# Side-chain replacements in an antibody Fv against a prolamin-like protein

The target is a prolamin-like domain-containing protein from Brassiceae, possibly a single domain of it: MERKQIKAMFFILTMIMALVCHHQSEAISFVGRLKCVLDIRSVEGCVDAIKKATKGDSRGLDKQCCDAISGLTNDCLPIIFSGGPAIGLLVKAACTHKFDDVN

The starting Fv, numbered sequentially along each chain, is: VH: QVQLVQSGAEVKKTGSSVKVSCKASGYDFDFYFMHWVRQAPGQALEWMGHFLVFFNLTKYNDKFKGRVTLTVDRSMSTAYMELSSLRSEDTAMYYCKTSFQTTDYWGQGTMVTVSS VL: DIVMTQSPDSLAVSLGERATINCKSSQSLYDKNQKKDLLTWYQQKPGQPPKLLIYWGPYRASGVPDRFSGSGSGTDFTLTISSLQAEDVAVYYCQNSVINNRTFGQGTKVEIK

Modelled complex:
Amino acid sequence: MERKQIKAMFFILTMIMALVCHHQSEAISFVGRLKCVLDIRSVEGCVDAIKKATKGDSRGLDKQCCDAISGLTNDCLPIIFSGGPAIGLLVKAACTHKFDDVN
Amino acid sequence: QVQLVQSGAEVKKTGSSVKVSCKASGYDFDFYFMHWVRQAPGQALEWMGHFLVFFNLTKYNDKFKGRVTLTVDRSMSTAYMELSSLRSEDTAMYYCKTSFQTTDYWGQGTMVTVSS
Amino acid sequence: DIVMTQSPDSLAVSLGERATINCKSSQSLYDKNQKKDLLTWYQQKPGQPPKLLIYWGPYRASGVPDRFSGSGSGTDFTLTISSLQAEDVAVYYCQNSVINNRTFGQGTKVEIK
Repeated sequence: MERKQIKAMFFILTMIMALVCHHQSEAISFVGRLKCVLDIRSVEGCVDAIKKATKGDSRGLDKQCCDAISGLTNDCLPIIFSGGPAIGLLVKAACTHKFDDVN
Repeated sequence: QVQLVQSGAEVKKTGSSVKVSCKASGYDFDFYFMHWVRQAPGQALEWMGHFLVFFNLTKYNDKFKGRVTLTVDRSMSTAYMELSSLRSEDTAMYYCKTSFQTTDYWGQGTMVTVSS
Repeated sequence: DIVMTQSPDSLAVSLGERATINCKSSQSLYDKNQKKDLLTWYQQKPGQPPKLLIYWGPYRASGVPDRFSGSGSGTDFTLTISSLQAEDVAVYYCQNSVINNRTFGQGTKVEIK
């Protein structure tokens, strides 16, 4: 690569990095919310199982769905669970009860 | 103010059953585990099982499997522990306890004495 | 089954001195989903129900004095009372919080020397 081209490429990469840093908090929030939803939707029947579980019916919570639920961060809970983070913690507890050795 | 109030002391014969009650107040009964723990005189604490009220789910210590039955009455905010086929070694103090993440509340204990 | 073994079985310590209680589990108590060791410490005084001291690693329960601390990870855990007080005379229990067998240790009796 010629010196001019190296300088131009470095300048462009620096501009891209500055732009990414400027929007990083918004991008992280959006990507984080999208990841929460995609992690659940990628497991067959897990959306329906979660809907039933928020009403106290844990029968649809299988191992694969519970693995996905157990991996949710606290920031995911109000996104995934209607009724807020308290219901999400209860559903995580149900998954632990059914499949894991966690209180 | 959270309170767990247990039923009174029991004296039982071997081969019978006992049912201990635990009435909860001062918190949302449905959203917490109810645990049962016993302690024979001079012995260690022993977890018997728990009830996750919101989902009507139970888990038992395998040592007691088949002899312990945990139930709840949600309208009365009351948990029950029934132990069947009593033996002399079941003589112990029986506690109900609620635990959810960072909160831990114990009943006063129910002494169950089993004699022949 | 997870076996919880405490040492020593009894301990005599002078007022104001350090008391150390060890607890060992037969398998790791680390939960990767909670990112915590599911170990709990209880204090029990005669004629009273147990009292929560330390939960899920080093966390003190509400109202527990700063002289109580929990440490360790995996299979090896320690309860420390940095300056023993007269009111600390009790039996101390570790417990794993694993659902299928929430085993208590055998207890450690702490007395004033």

Every structure and outcome here is a computed prediction, and none has been measured in the laboratory.

1. The first mutant combines heavy F54L, T58I and Q101G; relative to the starting template, predicted binding deteriorates sharply. In the template, heavy Phe54 in CDR-H2 lies against target Thr54, Lys55, Gly56 and Leu90. The backbone of heavy Thr58 hydrogen-bonds to target His97, and heavy Gln101 in CDR-H3 grazes target Leu89. The mutant cannot be placed reliably on the target, so its contacts are unknown. Leucine may cover less surface than the aromatic ring does, but the three effects cannot be separated. The template stays as it is.

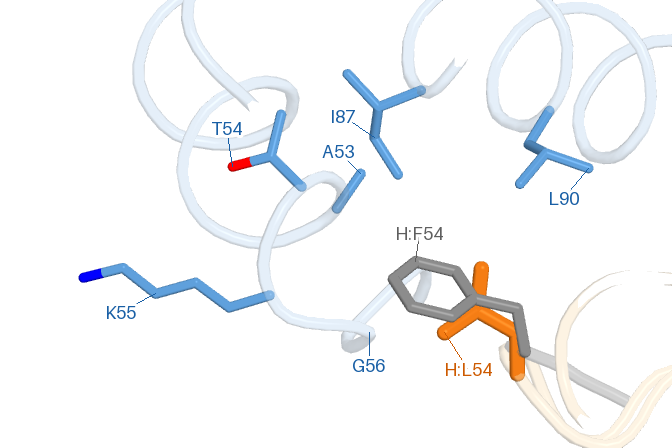
Heavy F54L, with the old side chain in gray, the new one in orange, and target residues including Thr54, Lys55, Gly56 and Leu90 in blue. These views use one predicted model apiece and draw its polar contacts as dashes; only those that persist from model to model count as bonds in the text.

2. The bottom line on heavy H35R is poorer predicted binding. Heavy His35 in CDR-H1 has no consistent contact with the target, yet with arginine there the binding mode becomes uncertain. Lost contacts do not explain this, although a long, charged side chain might disturb the packing beneath the loops. The histidine is kept.

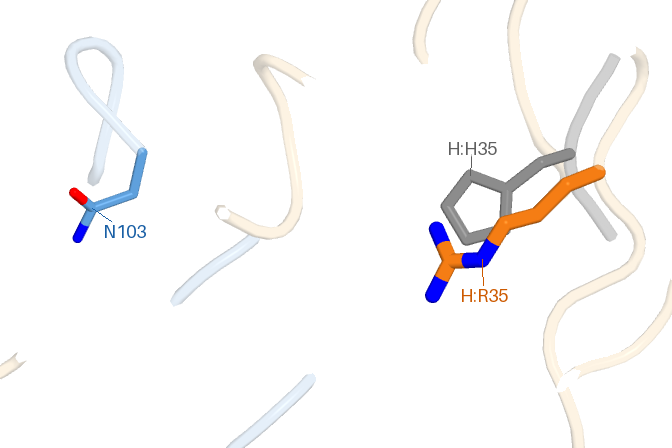
Heavy H35R, shown with target Asn103.

3. After heavy F55L, heavy K59L and light I99H, binding is predicted to be much weaker. Heavy Phe55 in CDR-H2 nestles among target Ala53, Gly56, Ser58, Leu90, Val91 and Ala94, a largely nonpolar patch well suited to an aromatic ring. Heavy Lys59 only brushes target His97, while light Ile99 in CDR-L3 rests on target Thr96. No dependable complex emerges for the mutant. Shrinking the ring is a plausible cause, as is putting a polar group at light 99, and none of the replacements is retained.

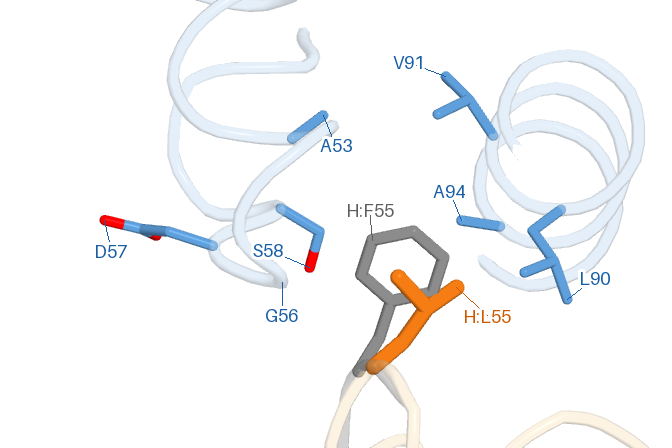
Heavy F55L laid onto the template's pose, with target residues including Ala53, Ser58, Leu90, Val91 and Ala94.

4. The binder is modified through heavy F33W, light L38F and light I99P, and its computed affinity falls steeply. In the template, heavy Phe33 in CDR-H1 meets target Ala93 and light Ile99 meets target Thr96, while light Leu38 in CDR-L1 makes no lasting contact. The mutant's position on the target is unresolved. The larger rings may crowd their neighbors, or proline may distort CDR-L3 by restricting its backbone. All three replacements are dropped.

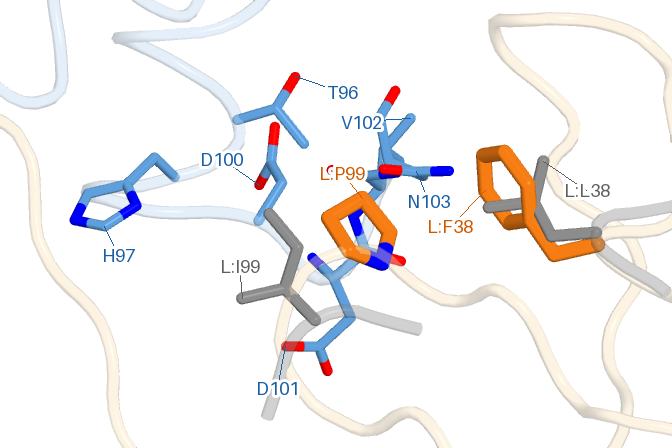
Light I99P and L38F laid onto the template's pose, with target Thr96, His97 and Asp100 through Asn103.

5. Calculations on light I99F alone indicate that it disfavors complex formation. Isoleucine sits against target Thr96, whereas the phenylalanine mutant has no well-defined bound arrangement. Both side chains are hydrophobic, so the likely difficulty is size or shape: a rigid ring may not fit where a smaller aliphatic group does. The template keeps isoleucine.

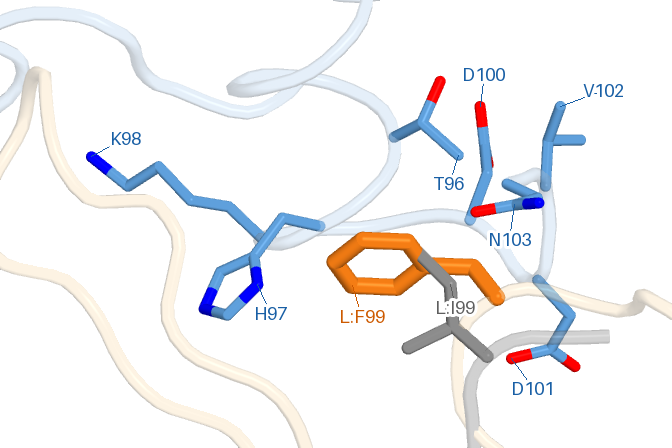
Light I99F laid onto the template's pose, with target residues including Thr96, His97, Lys98 and Asp100.

6. With heavy L57W, light D31K and light Q34E tried together, binding drops heavily, according to the model. Heavy Leu57 in CDR-H2 lies on target Ala94 and His97, while light Asp31 and Gln34 in CDR-L1 have no regular partner on the target. The mutant gives no trustworthy structure of the complex. Tryptophan could be too bulky for the leucine's place against the helix, but the altered charges in CDR-L1 could also matter. The template is unchanged.

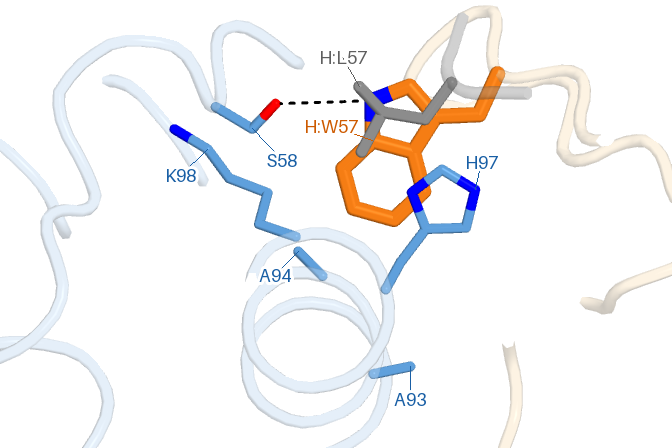
Heavy L57W, shown with target Ser58, Ala93, Ala94, His97 and Lys98.

7. The next entry is heavy L52I; relative to the template, predicted binding improves. Leucine at this CDR-H2 position contacts target Ala93 and Ala94. Isoleucine instead lies against target His97, about a turn further along the helix, and the Fv shifts on the target. The two side chains are equal in size, but isoleucine branches closer to the backbone, which suggests that the gain comes from shape and the new seating it allows. This mutant becomes the template.

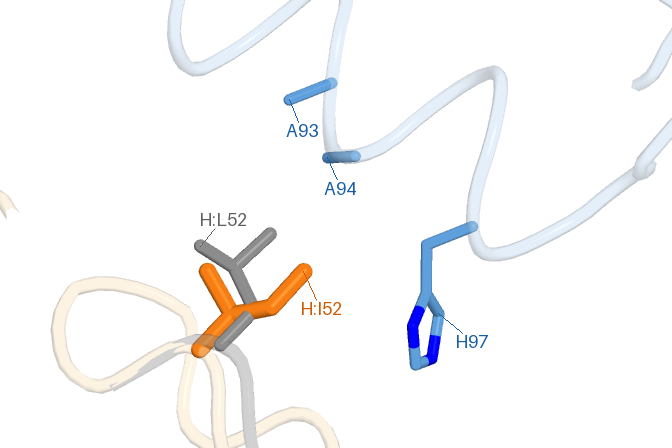
Heavy L52I, shown with target Ala93, Ala94 and His97.

8. For heavy T58I with light Q34D, the result is improved binding in the model. Heavy position 58 gives up its backbone hydrogen bond to target His97 and keeps only a glancing contact. Light Gln34 has no stable target contact, but the aspartate replacing it forms a salt bridge with target Lys92. That charge pair is the more obvious source of the gain, although neither replacement is tested alone. Heavy T58I, also present in mutant 1, is evidently acceptable in this setting. Both replacements enter the template.

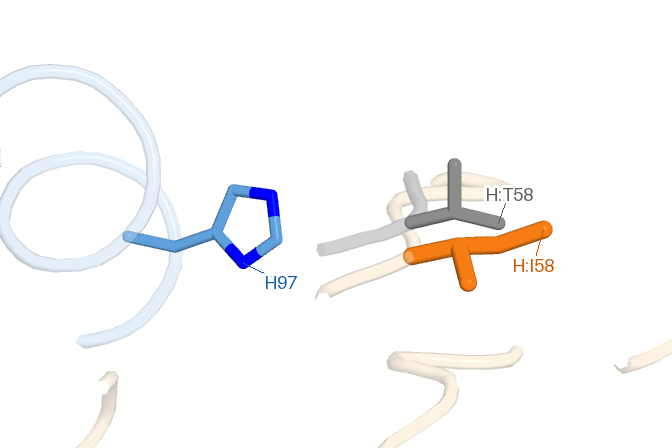
Heavy T58I, shown with target His97.

9. Binding after heavy F31D is expected to be weaker. In the current template, heavy Phe31 in CDR-H1 covers target Ile87 and Leu90, whereas aspartate only just reaches Leu90. A short, charged side chain is a poor partner for these aliphatic residues, so lost hydrophobic packing probably accounts for the decline. Phenylalanine stays.

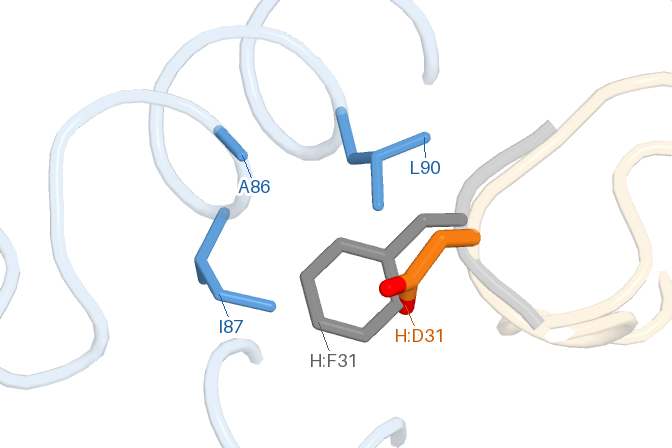
Heavy F31D, shown with target Ala86, Ile87 and Leu90.

10. Heavy F33I, light L39F and light I99L modify the binder together, and its predicted affinity rises. Heavy Ile33 touches target Ala93 more lightly than phenylalanine does, and light position 39 in CDR-L1 has no persistent target contact before or after. Light Leu99 lies against target Ala93, Thr96 and His97, just as isoleucine does in the template. Elsewhere, heavy Lys59 gains a hydrogen bond to the backbone of target His97. The benefit may therefore be indirect, through a small adjustment of the loops, and it cannot be assigned to any one replacement. All three are carried forward.

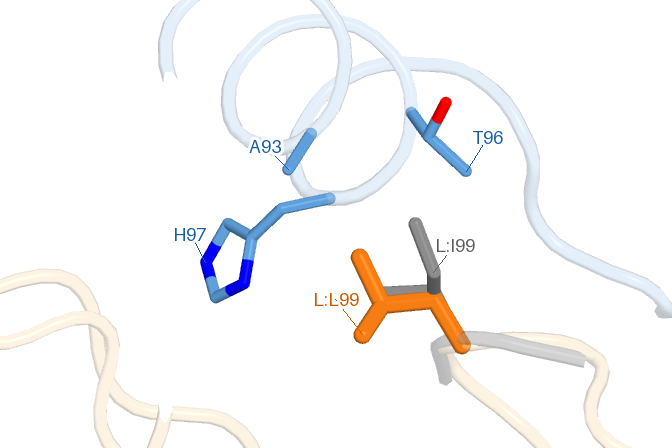
Light I99L, shown with target Ala93, Thr96 and His97.

11. Calculations on heavy F31Y, heavy Q101H and light N100R indicate that the set strongly disfavors complex formation. Heavy Tyr31 keeps the contact with target Ile87 and adds Leu90, and heavy His101 rests on target Leu89 as glutamine does. The larger change is in CDR-L3, where light Asn100 hydrogen-bonds to the backbone of target Thr96, His97 and Asp100 and also leans on His97. Arginine trades all this for packing and a salt bridge with target Asp100. Heavy His50 and Lys59 also stop packing against target His97, and the lysine loses its hydrogen bond there. The new charge pair seems a poor exchange for that network, though light N100R is not tested alone. The template is retained.

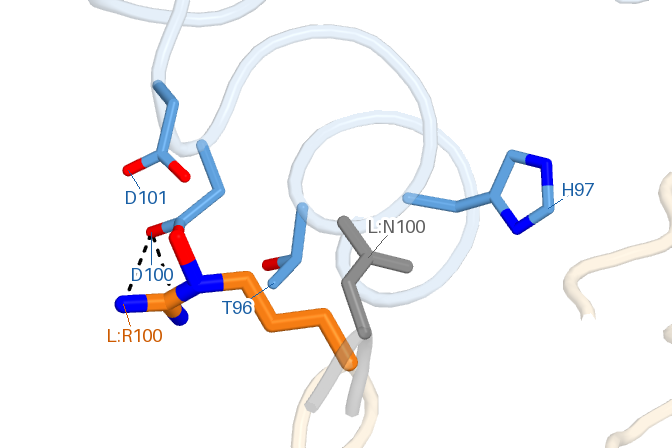
Light N100R, shown with target Thr96, His97, Asp100 and Asp101.

12. Heavy F31D is tried again, now on the template from mutant 10, and modelled binding holds about steady. Here heavy Phe31 lies only against target Ile87, and aspartate again skims target Leu90. Before mutant 9 the ring covers both residues, so there may now be less to lose. The cost of a replacement can thus depend on the rest of the design. With no clear gain, it is not adopted.

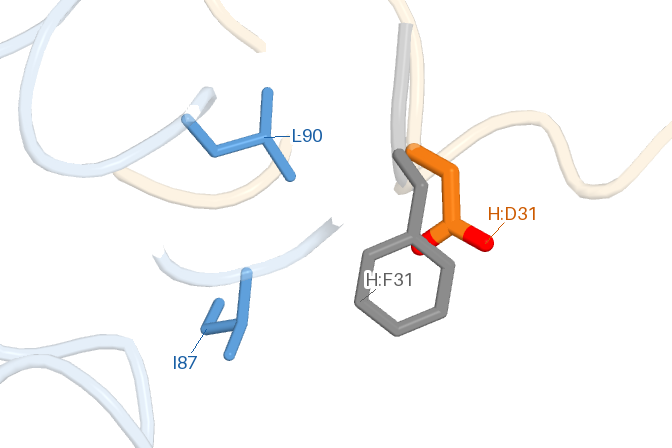
Heavy F31D, shown with target Ile87 and Leu90.

13. This entry pairs heavy F31D with light D31N; relative to the template, predicted binding is essentially unchanged. Heavy position 31 again exchanges packing on target Ile87 for a faint contact with target Leu90. Light Asn31 comes just within reach of target Asn103, where aspartate has no steady partner, and light Asn100 gains a hydrogen bond to target Asp100. These additions bring no evident advantage, and neither replacement is kept.

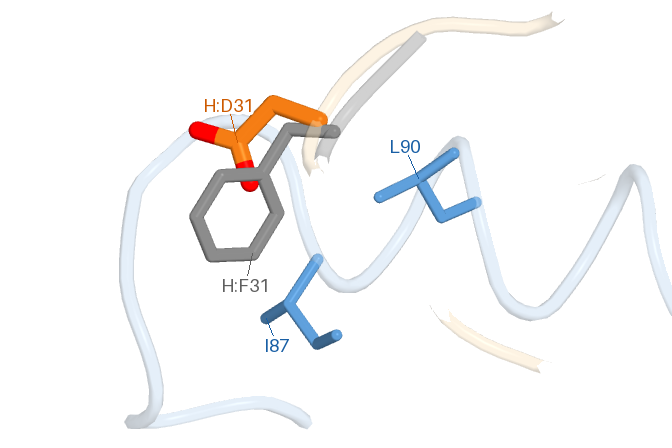
Heavy F31D in the double mutant, shown with target Ile87 and Leu90.

14. The verdict on heavy F31H with heavy I52E is far poorer predicted binding. In the template, heavy Phe31 contacts target Ile87 and heavy Ile52 contacts target His97, but the mutant finds no convincing placement. Since heavy position 31 tolerates even aspartate in this template, suspicion falls mainly on heavy Glu52. A carboxylate is costly to remove from water and may not suit the space that isoleucine fills. That remains an inference, and both replacements are discarded.

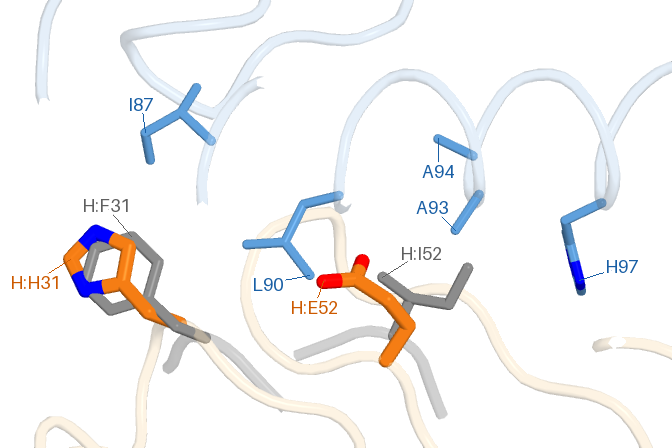
Heavy F31H and I52E, shown with target Ile87, Leu90, Ala93, Ala94 and His97.

15. Computed binding after light L99T is much weaker. Leucine spans target Ala93, Thr96 and His97. Threonine still touches the latter two and even hydrogen-bonds to target Thr96, but it loses target Ala93, and heavy Lys59 loses its hydrogen bond to the backbone of target His97. The added polar bond apparently cannot make up for the reach and nonpolar surface of leucine. The template keeps light Leu99.

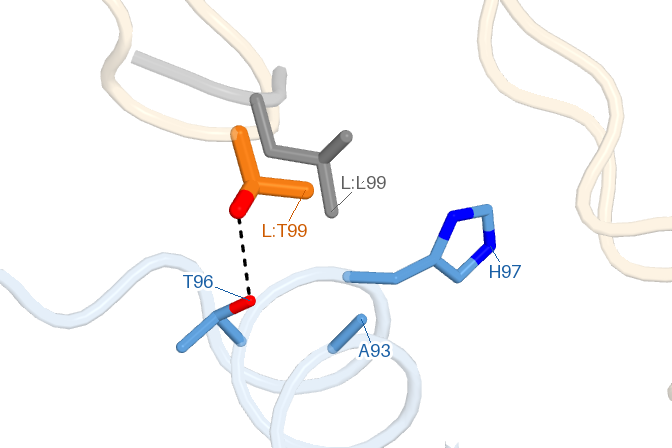
Light L99T, shown with target Ala93, Thr96 and His97.

16. The binder is altered through heavy I33A and F55V, and its expected affinity falls sharply. Heavy Ile33 has only a marginal contact with target Ala93, whereas heavy Phe55 still fills the patch formed by target Ala53, Gly56, Ser58, Leu90, Val91 and Ala94. The mutant's bound structure is too uncertain to interpret. Losing the ring is the likelier cause and would agree with mutant 3, although both mutants carry other replacements. Neither change is adopted.

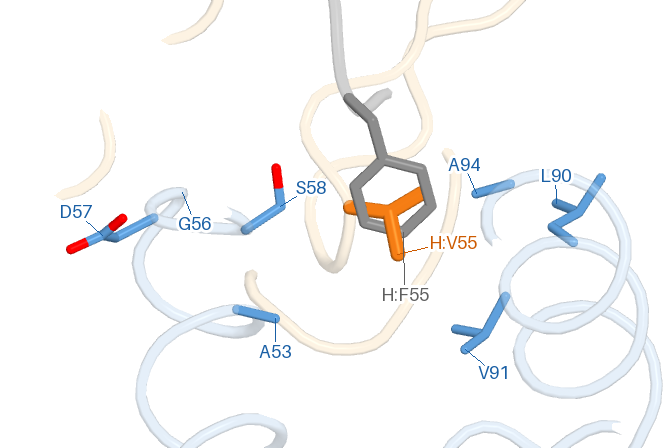
Heavy F55V, shown with target residues including Ala53, Gly56, Ser58, Leu90, Val91 and Ala94.

The best design overall is mutant 10, which is predicted to bind far better than the starting Fv. It carries heavy F33I, L52I and T58I together with light Q34D, L39F and I99L.

Its sequence is: VH: QVQLVQSGAEVKKTGSSVKVSCKASGYDFDFYIMHWVRQAPGQALEWMGHFIVFFNLIKYNDKFKGRVTLTVDRSMSTAYMELSSLRSEDTAMYYCKTSFQTTDYWGQGTMVTVSS VL: DIVMTQSPDSLAVSLGERATINCKSSQSLYDKNDKKDLFTWYQQKPGQPPKLLIYWGPYRASGVPDRFSGSGSGTDFTLTISSLQAEDVAVYYCQNSVLNNRTFGQGTKVEIK

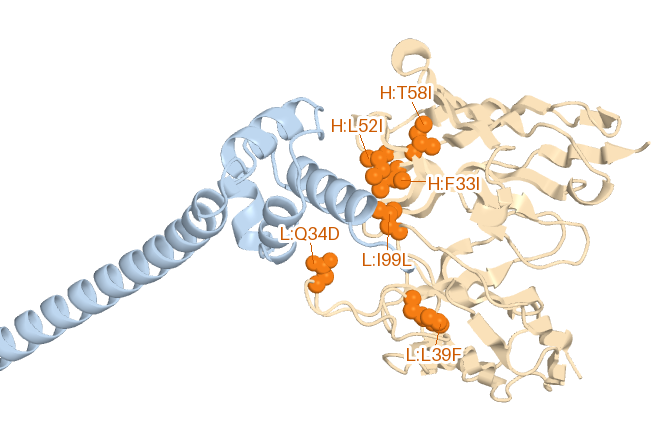
The whole final complex, with the target in pale blue, the binder in pale orange, and the side chains that differ from the start as orange spheres.

Against this target, the predictions favor nonpolar packing along the helical stretch from target Ile87 to Lys98 and the nearby segment from Ala53 to Ser58. In the confidently modelled final interface, CDR-H2 supplies much of it, with aromatic rings at heavy 54 and 55, isoleucine at heavy 52 and leucine at heavy 57. Heavy Phe100 and Gln101 cover target Leu89, while heavy position 31 is more forgiving, depending on the template. Light 99 does best with a medium aliphatic side chain, leucine or isoleucine.

The favored polar contacts center on target His97, which forms hydrogen bonds with heavy His50 and, through its backbone, with heavy Lys59 and light Asn100. Aspartate at light 34 adds a charge partner for target Lys92.

The predictions argue directly against phenylalanine or threonine at light 99 and arginine at heavy 35. Less certainly, because the evidence comes from combined replacements, they discourage shrinking heavy Phe54 or Phe55, enlarging heavy Leu57, placing a negative charge at heavy 52, or exchanging the backbone hydrogen bonds of light Asn100 for a salt bridge.